Scientist: A tryptophan sits in a loop of this target, beside a helix bearing a methionine and an alanine. The protein is an ankyrin repeat-containing domain protein from Hypocreomycetidae, and the binder is a helical miniprotein of 88 residues.

The target sequence is: MDPDNDRFPLHTAAREGRATVAEALLKADPKLSQRKDDDGRFPIHWAASSNNLDIMLLLANQRSFDADVQDDSGWSPLMISASVPDSEAILKLLIQRDADINLKNTSGQVNTPLTSPPQPLHG

The starting binder is: SLEEALDRIASKHSEEARILFRAFVKLMKLIKEDKELNKERKIRFARKLYRRFSRTLAREFGGGSEEGEEFLKIFKEFFKEILKELKQ

How do they meet?

Colleague: The binder's second and third helices lie across the target's W75, M79, A82, L91 and I95, with the acidic D68 and D98 alongside. All structures and effects here come from computation, not from experiment. Each trial is compared with the reference, the best design so far, and every substitution is in the binder.

Scientist: The first trial is R52M. The arginine, on helix 3, forms a salt bridge with the target's D68. What happens?

Colleague: Computed binding goes up sharply, and this becomes the reference. M52 still touches D68, without the salt bridge, and the binder's R41 loses contact with the target's L103. The contacts don't explain the gain, though a neutral side chain may be easier to bury here than a charged one.

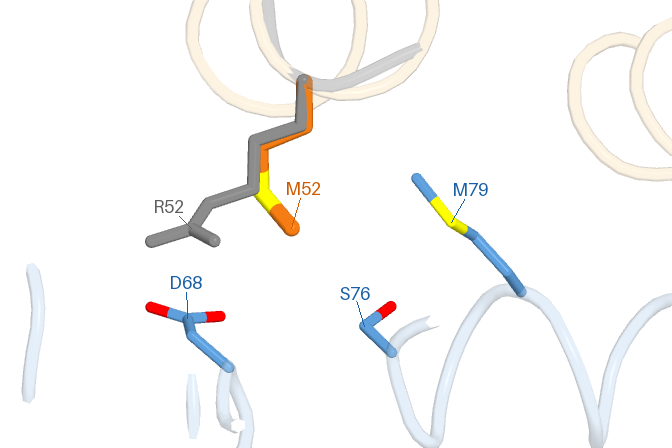
R52M near the target's D68, S76 and M79, with the old side chain in gray, the new one in orange and target residues in blue. Only one of the repeated predictions is pictured each time, with dashes for its possible hydrogen bonds; some don't hold up in repeat predictions, and the text doesn't count them.

Scientist: What about K76E? That lysine is on helix 4 and has no lasting contact with the target.

Colleague: It is predicted to be harmless, with no real gain, so the reference stays. The glutamate makes no lasting contact either, which probably explains why reversing the charge matters so little.

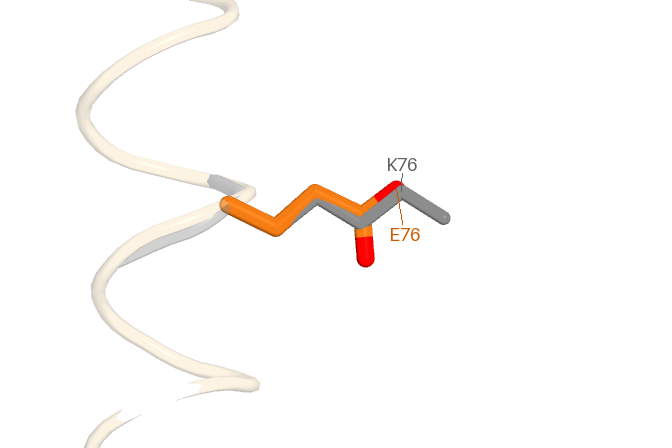
K76E, with no target residue close enough to be drawn.

Scientist: K80N changes another helix 4 lysine with no regular partner on the target.

Colleague: Computed binding is about the same, and the substitution is not kept. The binder shifts its position, but the asparagine finds no regular partner either.

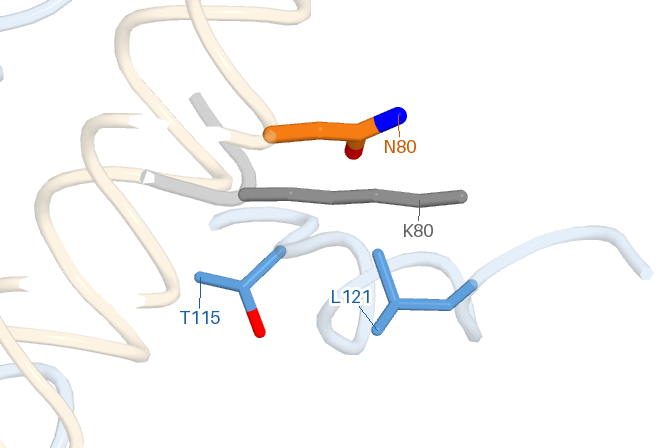
K80N with the target's T115 and L121.

Scientist: And R51H? This arginine is next to the binder's M52 but has no stable target contact.

Colleague: That is computed to be neutral, so R51 stays. The histidine doesn't engage the target either. Neighbors on a helix point in different directions, so they can play very different parts.

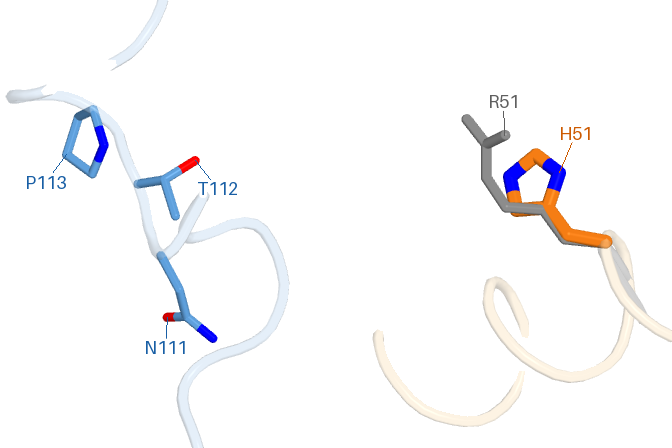
R51H with the target's N111, T112 and P113.

Scientist: In L27S, the leucine on helix 2 rests against the target's L78, A82 and L91. How does serine fare?

Colleague: The variant is expected to be a weaker binder and is set aside. Serine only grazes L78 and A82 and no longer reaches L91, although the binder's R41 regains the target's L103. A short polar side chain probably leaves this hydrophobic patch poorly covered.

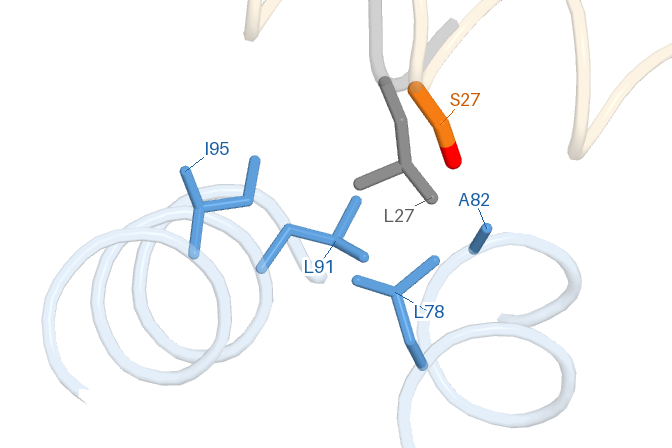
L27S with the target's L78, A82, L91 and I95.

Scientist: Now A23V together with R51Y. The alanine on helix 2 sits against the target's A82, while R51 has no lasting contact.

Colleague: The pair is predicted to be very harmful and is dropped. V23 touches the target's M79, A82 and S83, and Y51 finds no partner. The binder shifts, and its K26 loses hydrogen bonds to the target's V84 backbone and S87. Valine may be too bulky for such a close approach, though the tyrosine could contribute.

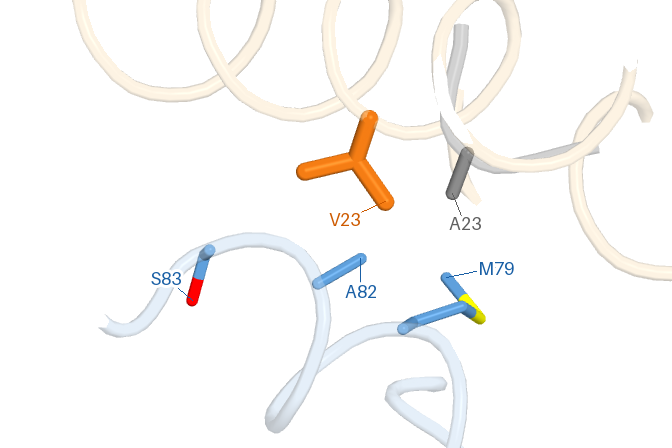
A23V with the target's M79, A82 and S83.

Scientist: What does T56G do? This helix 3 threonine hydrogen-bonds to the backbone of the target's G74 and touches M79.

Colleague: Computed binding goes down, so the reference stands. Glycine keeps neither contact. The likely cost is having no side chain against M79, and glycine also tends to destabilize helices.

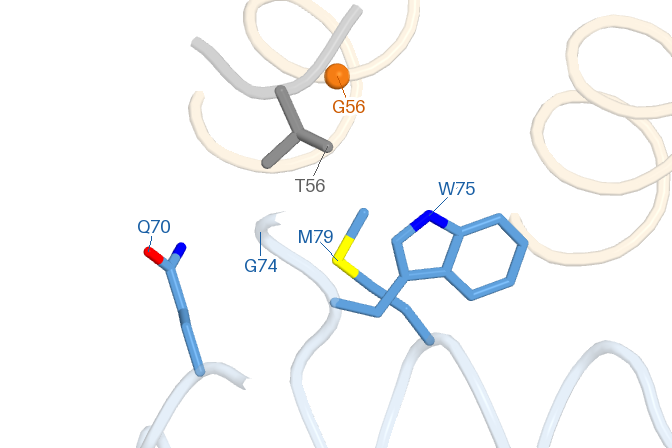
T56G with the target's Q70, G74, W75 and M79.

Scientist: Then K26L, on helix 2. The lysine hydrogen-bonds to the target's S87 and the backbone of A82 and V84, and lies against A82 and L91.

Colleague: Computed binding hardly moves, and K26 stays. Leucine keeps only the nonpolar contact with A82. The binder shifts, its D34 and E36 pick up the target's Q96, and its F45 leaves the target's L78. The new contacts may offset the lost hydrogen bonds.

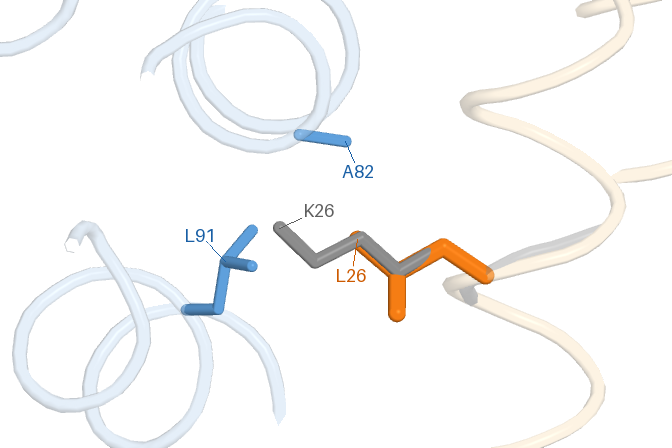
K26L with the target's A82 and L91.

Scientist: How about F45D? The phenylalanine on helix 3 nestles against the target's L78, I95 and D98.

Colleague: That design is expected to be a much weaker binder and is discarded. Aspartate only brushes the target's I95, D98 and A99, and the binder moves. It probably suffers both from losing hydrophobic contact and from bringing a negative charge close to D98.

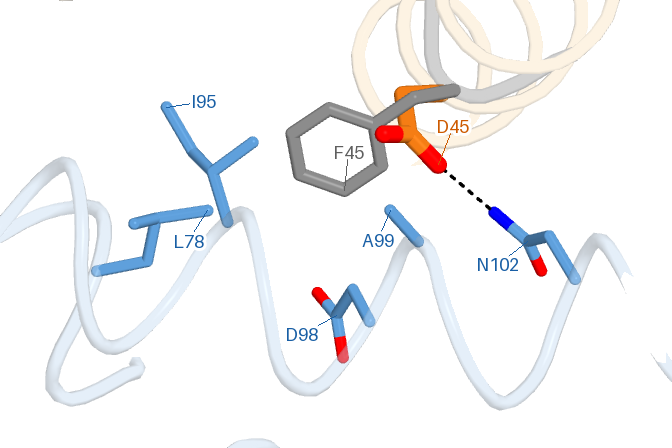
F45D with the target's L78, I95, D98, A99 and N102.

Scientist: A23D comes with K76I. The alanine touches the target's A82, and the lysine has no lasting contact.

Colleague: Together they are computed to be strongly unfavorable, and neither is kept. D23 touches the target's A82 and hydrogen-bonds to S83, while I76 has no partner. The binder's I19 loses the target's W75, and its K26 again loses the bonds to V84 and S87. Both larger residues at position 23 come with that K26 loss, which suggests crowding, but neither is tested alone.

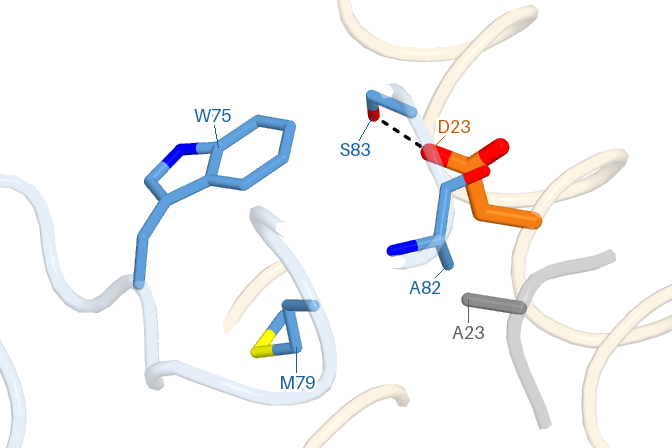
A23D with the target's W75, M79, A82 and S83.

Scientist: What of K26F with K76Y? K26 has its hydrogen bonds to the target's A82, V84 and S87 and its contact with L91, while K76 is unengaged.

Colleague: Computed binding goes down, so the reference holds. F26 lies against the target's A82 and L91 without hydrogen bonds, and Y76 reaches the target's P117. Leucine gives up the same bonds with no net cost, so their loss is not a full explanation. The rigid ring may fit poorly, or the tyrosine may be responsible.

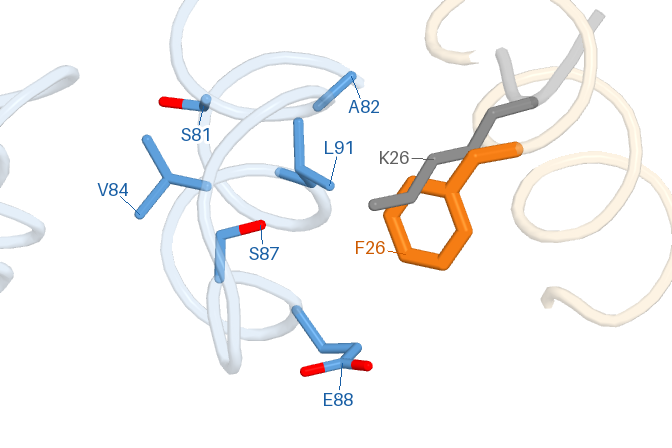
K26F with the target's S81, A82, V84, S87, E88 and L91.

Scientist: In K48R, the helix 3 lysine forms salt bridges with the target's D68 and D98, and touches and hydrogen-bonds to N102.

Colleague: The substitution is predicted to be harmful, and K48 remains. Arginine keeps the salt bridges but loses N102. Charge alone seems insufficient, and lysine's compact tip may fit better among these polar groups.

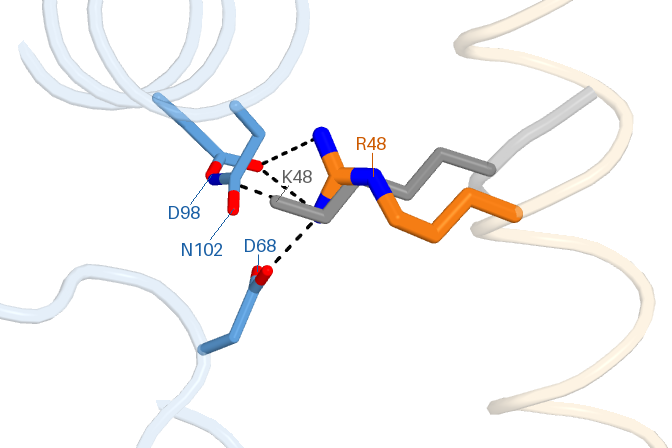
K48R with the target's D68, D98 and N102.

Scientist: Next, K26R with F45M. The lysine bonds to the target's A82, V84 and S87 and touches L91, and the phenylalanine contacts L78, I95 and D98.

Colleague: This combination is expected to be a stronger binder and becomes the reference. R26 keeps the hydrogen bonds and adds a salt bridge to the target's E88. M45 holds on to I95 and D98 but not L78, and the binder's R41 regains the target's L103. Arginine's longer reach may help, but the credit can't be divided between the substitutions.

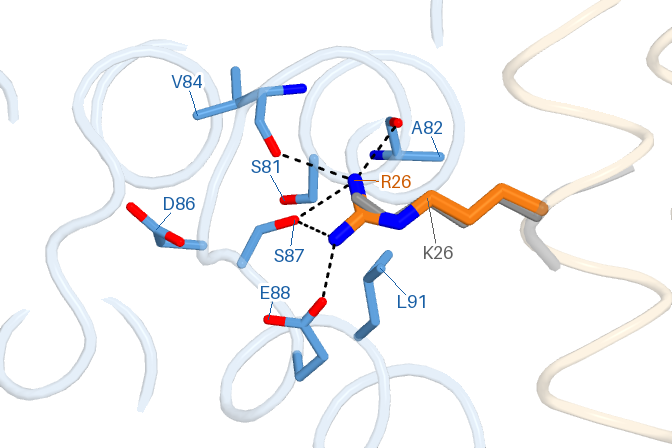
K26R with the target's S81, A82, V84, D86, S87, E88 and L91.

Scientist: What about I19V with R59K? The isoleucine on helix 2 touches the target's W75 and S83, and the arginine on helix 3 only skims D72, S73 and G74.

Colleague: They are predicted to be harmless but no improvement, and are not carried forward. V19 keeps the same partners, and K59 just skims G74. Both changes are conservative, which probably leaves the interface much as it is.

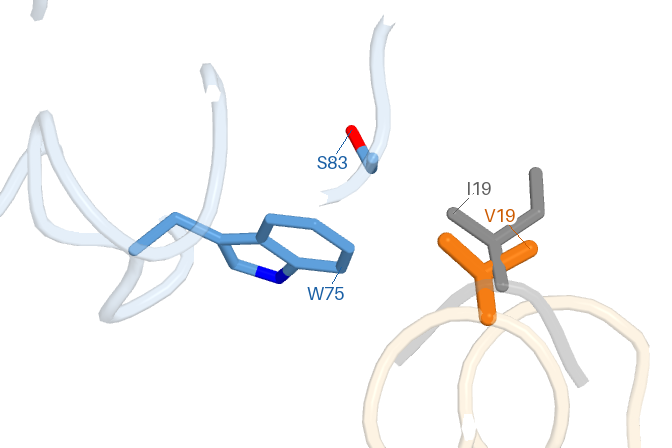
I19V with the target's W75 and S83.

Scientist: T56V returns to the threonine that bonds to the target's G74 backbone and touches M79.

Colleague: It is computed to be favorable and becomes the reference. Valine lies against G74 and M79 without the hydrogen bond. The binder's M52 gains the target's Q70 and M79, and its R59 bonds to the S73 backbone, though its I19 loses W75. Valine has threonine's shape with a methyl in place of the hydroxyl. Taken with the glycine result, this suggests that nonpolar filling matters more here than the hydrogen bond.

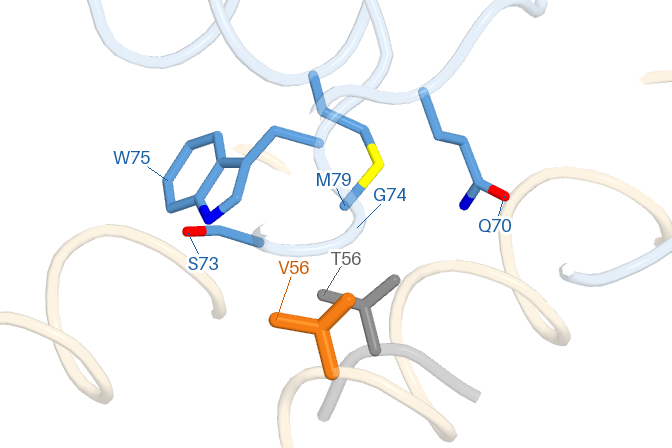
T56V with the target's Q70, S73, G74, W75 and M79.

Scientist: And R47E, at a helix 3 arginine with no stable target contact?

Colleague: Computed binding is essentially unchanged, so the reference stays. The glutamate also has no stable partner, so this charge probably matters little to the interface.

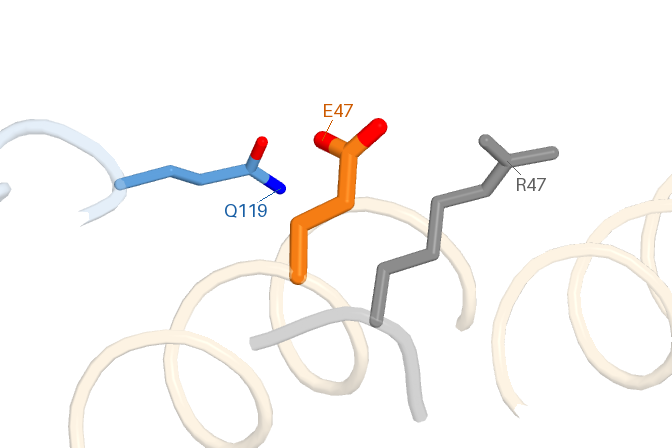
R47E with the target's Q119.

Scientist: Which design is best overall?

Colleague: The one carrying R52M, K26R, F45M and T56V. It is expected to be a much stronger binder than the start, and its interface is predicted with confidence.

Its sequence is: SLEEALDRIASKHSEEARILFRAFVRLMKLIKEDKELNKERKIRMARKLYRMFSRVLAREFGGGSEEGEEFLKIFKEFFKEILKELKQ

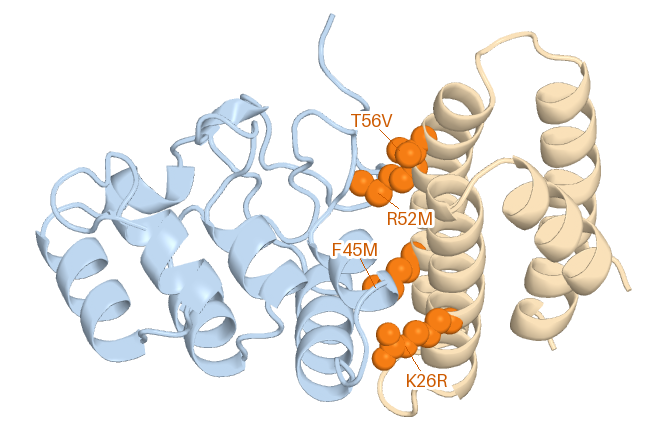
The final complex, with the target in pale blue, the binder in pale orange and the side chains that differ from the start as orange spheres.

Scientist: So what does this target want from a binder?

Colleague: The predictions favor a nonpolar center with well-placed positive charges around it. The binder's M52, F53 and V56 surround the target's M79, and its L20 covers W75. Leucine suits binder position 27, against the target's L78 and A82, with the binder's L30 on L91. Position 45 favors a large hydrophobic residue, methionine or phenylalanine, against the target's I95. Position 23, facing the target's A82, seems best left as alanine.

Around that center, the predictions favor lysine at binder position 48, between the target's D68 and D98. Arginine at 26 reaches the target's backbone, S87 and E88, though its benefit is seen only together with M45.

They argue against serine at binder position 27, aspartate at 45, glycine at 56, arginine at 48 or 52, and probably anything larger than alanine at 23. Single changes at the binder's unengaged positions 47, 51, 76 and 80 offer no predicted gain.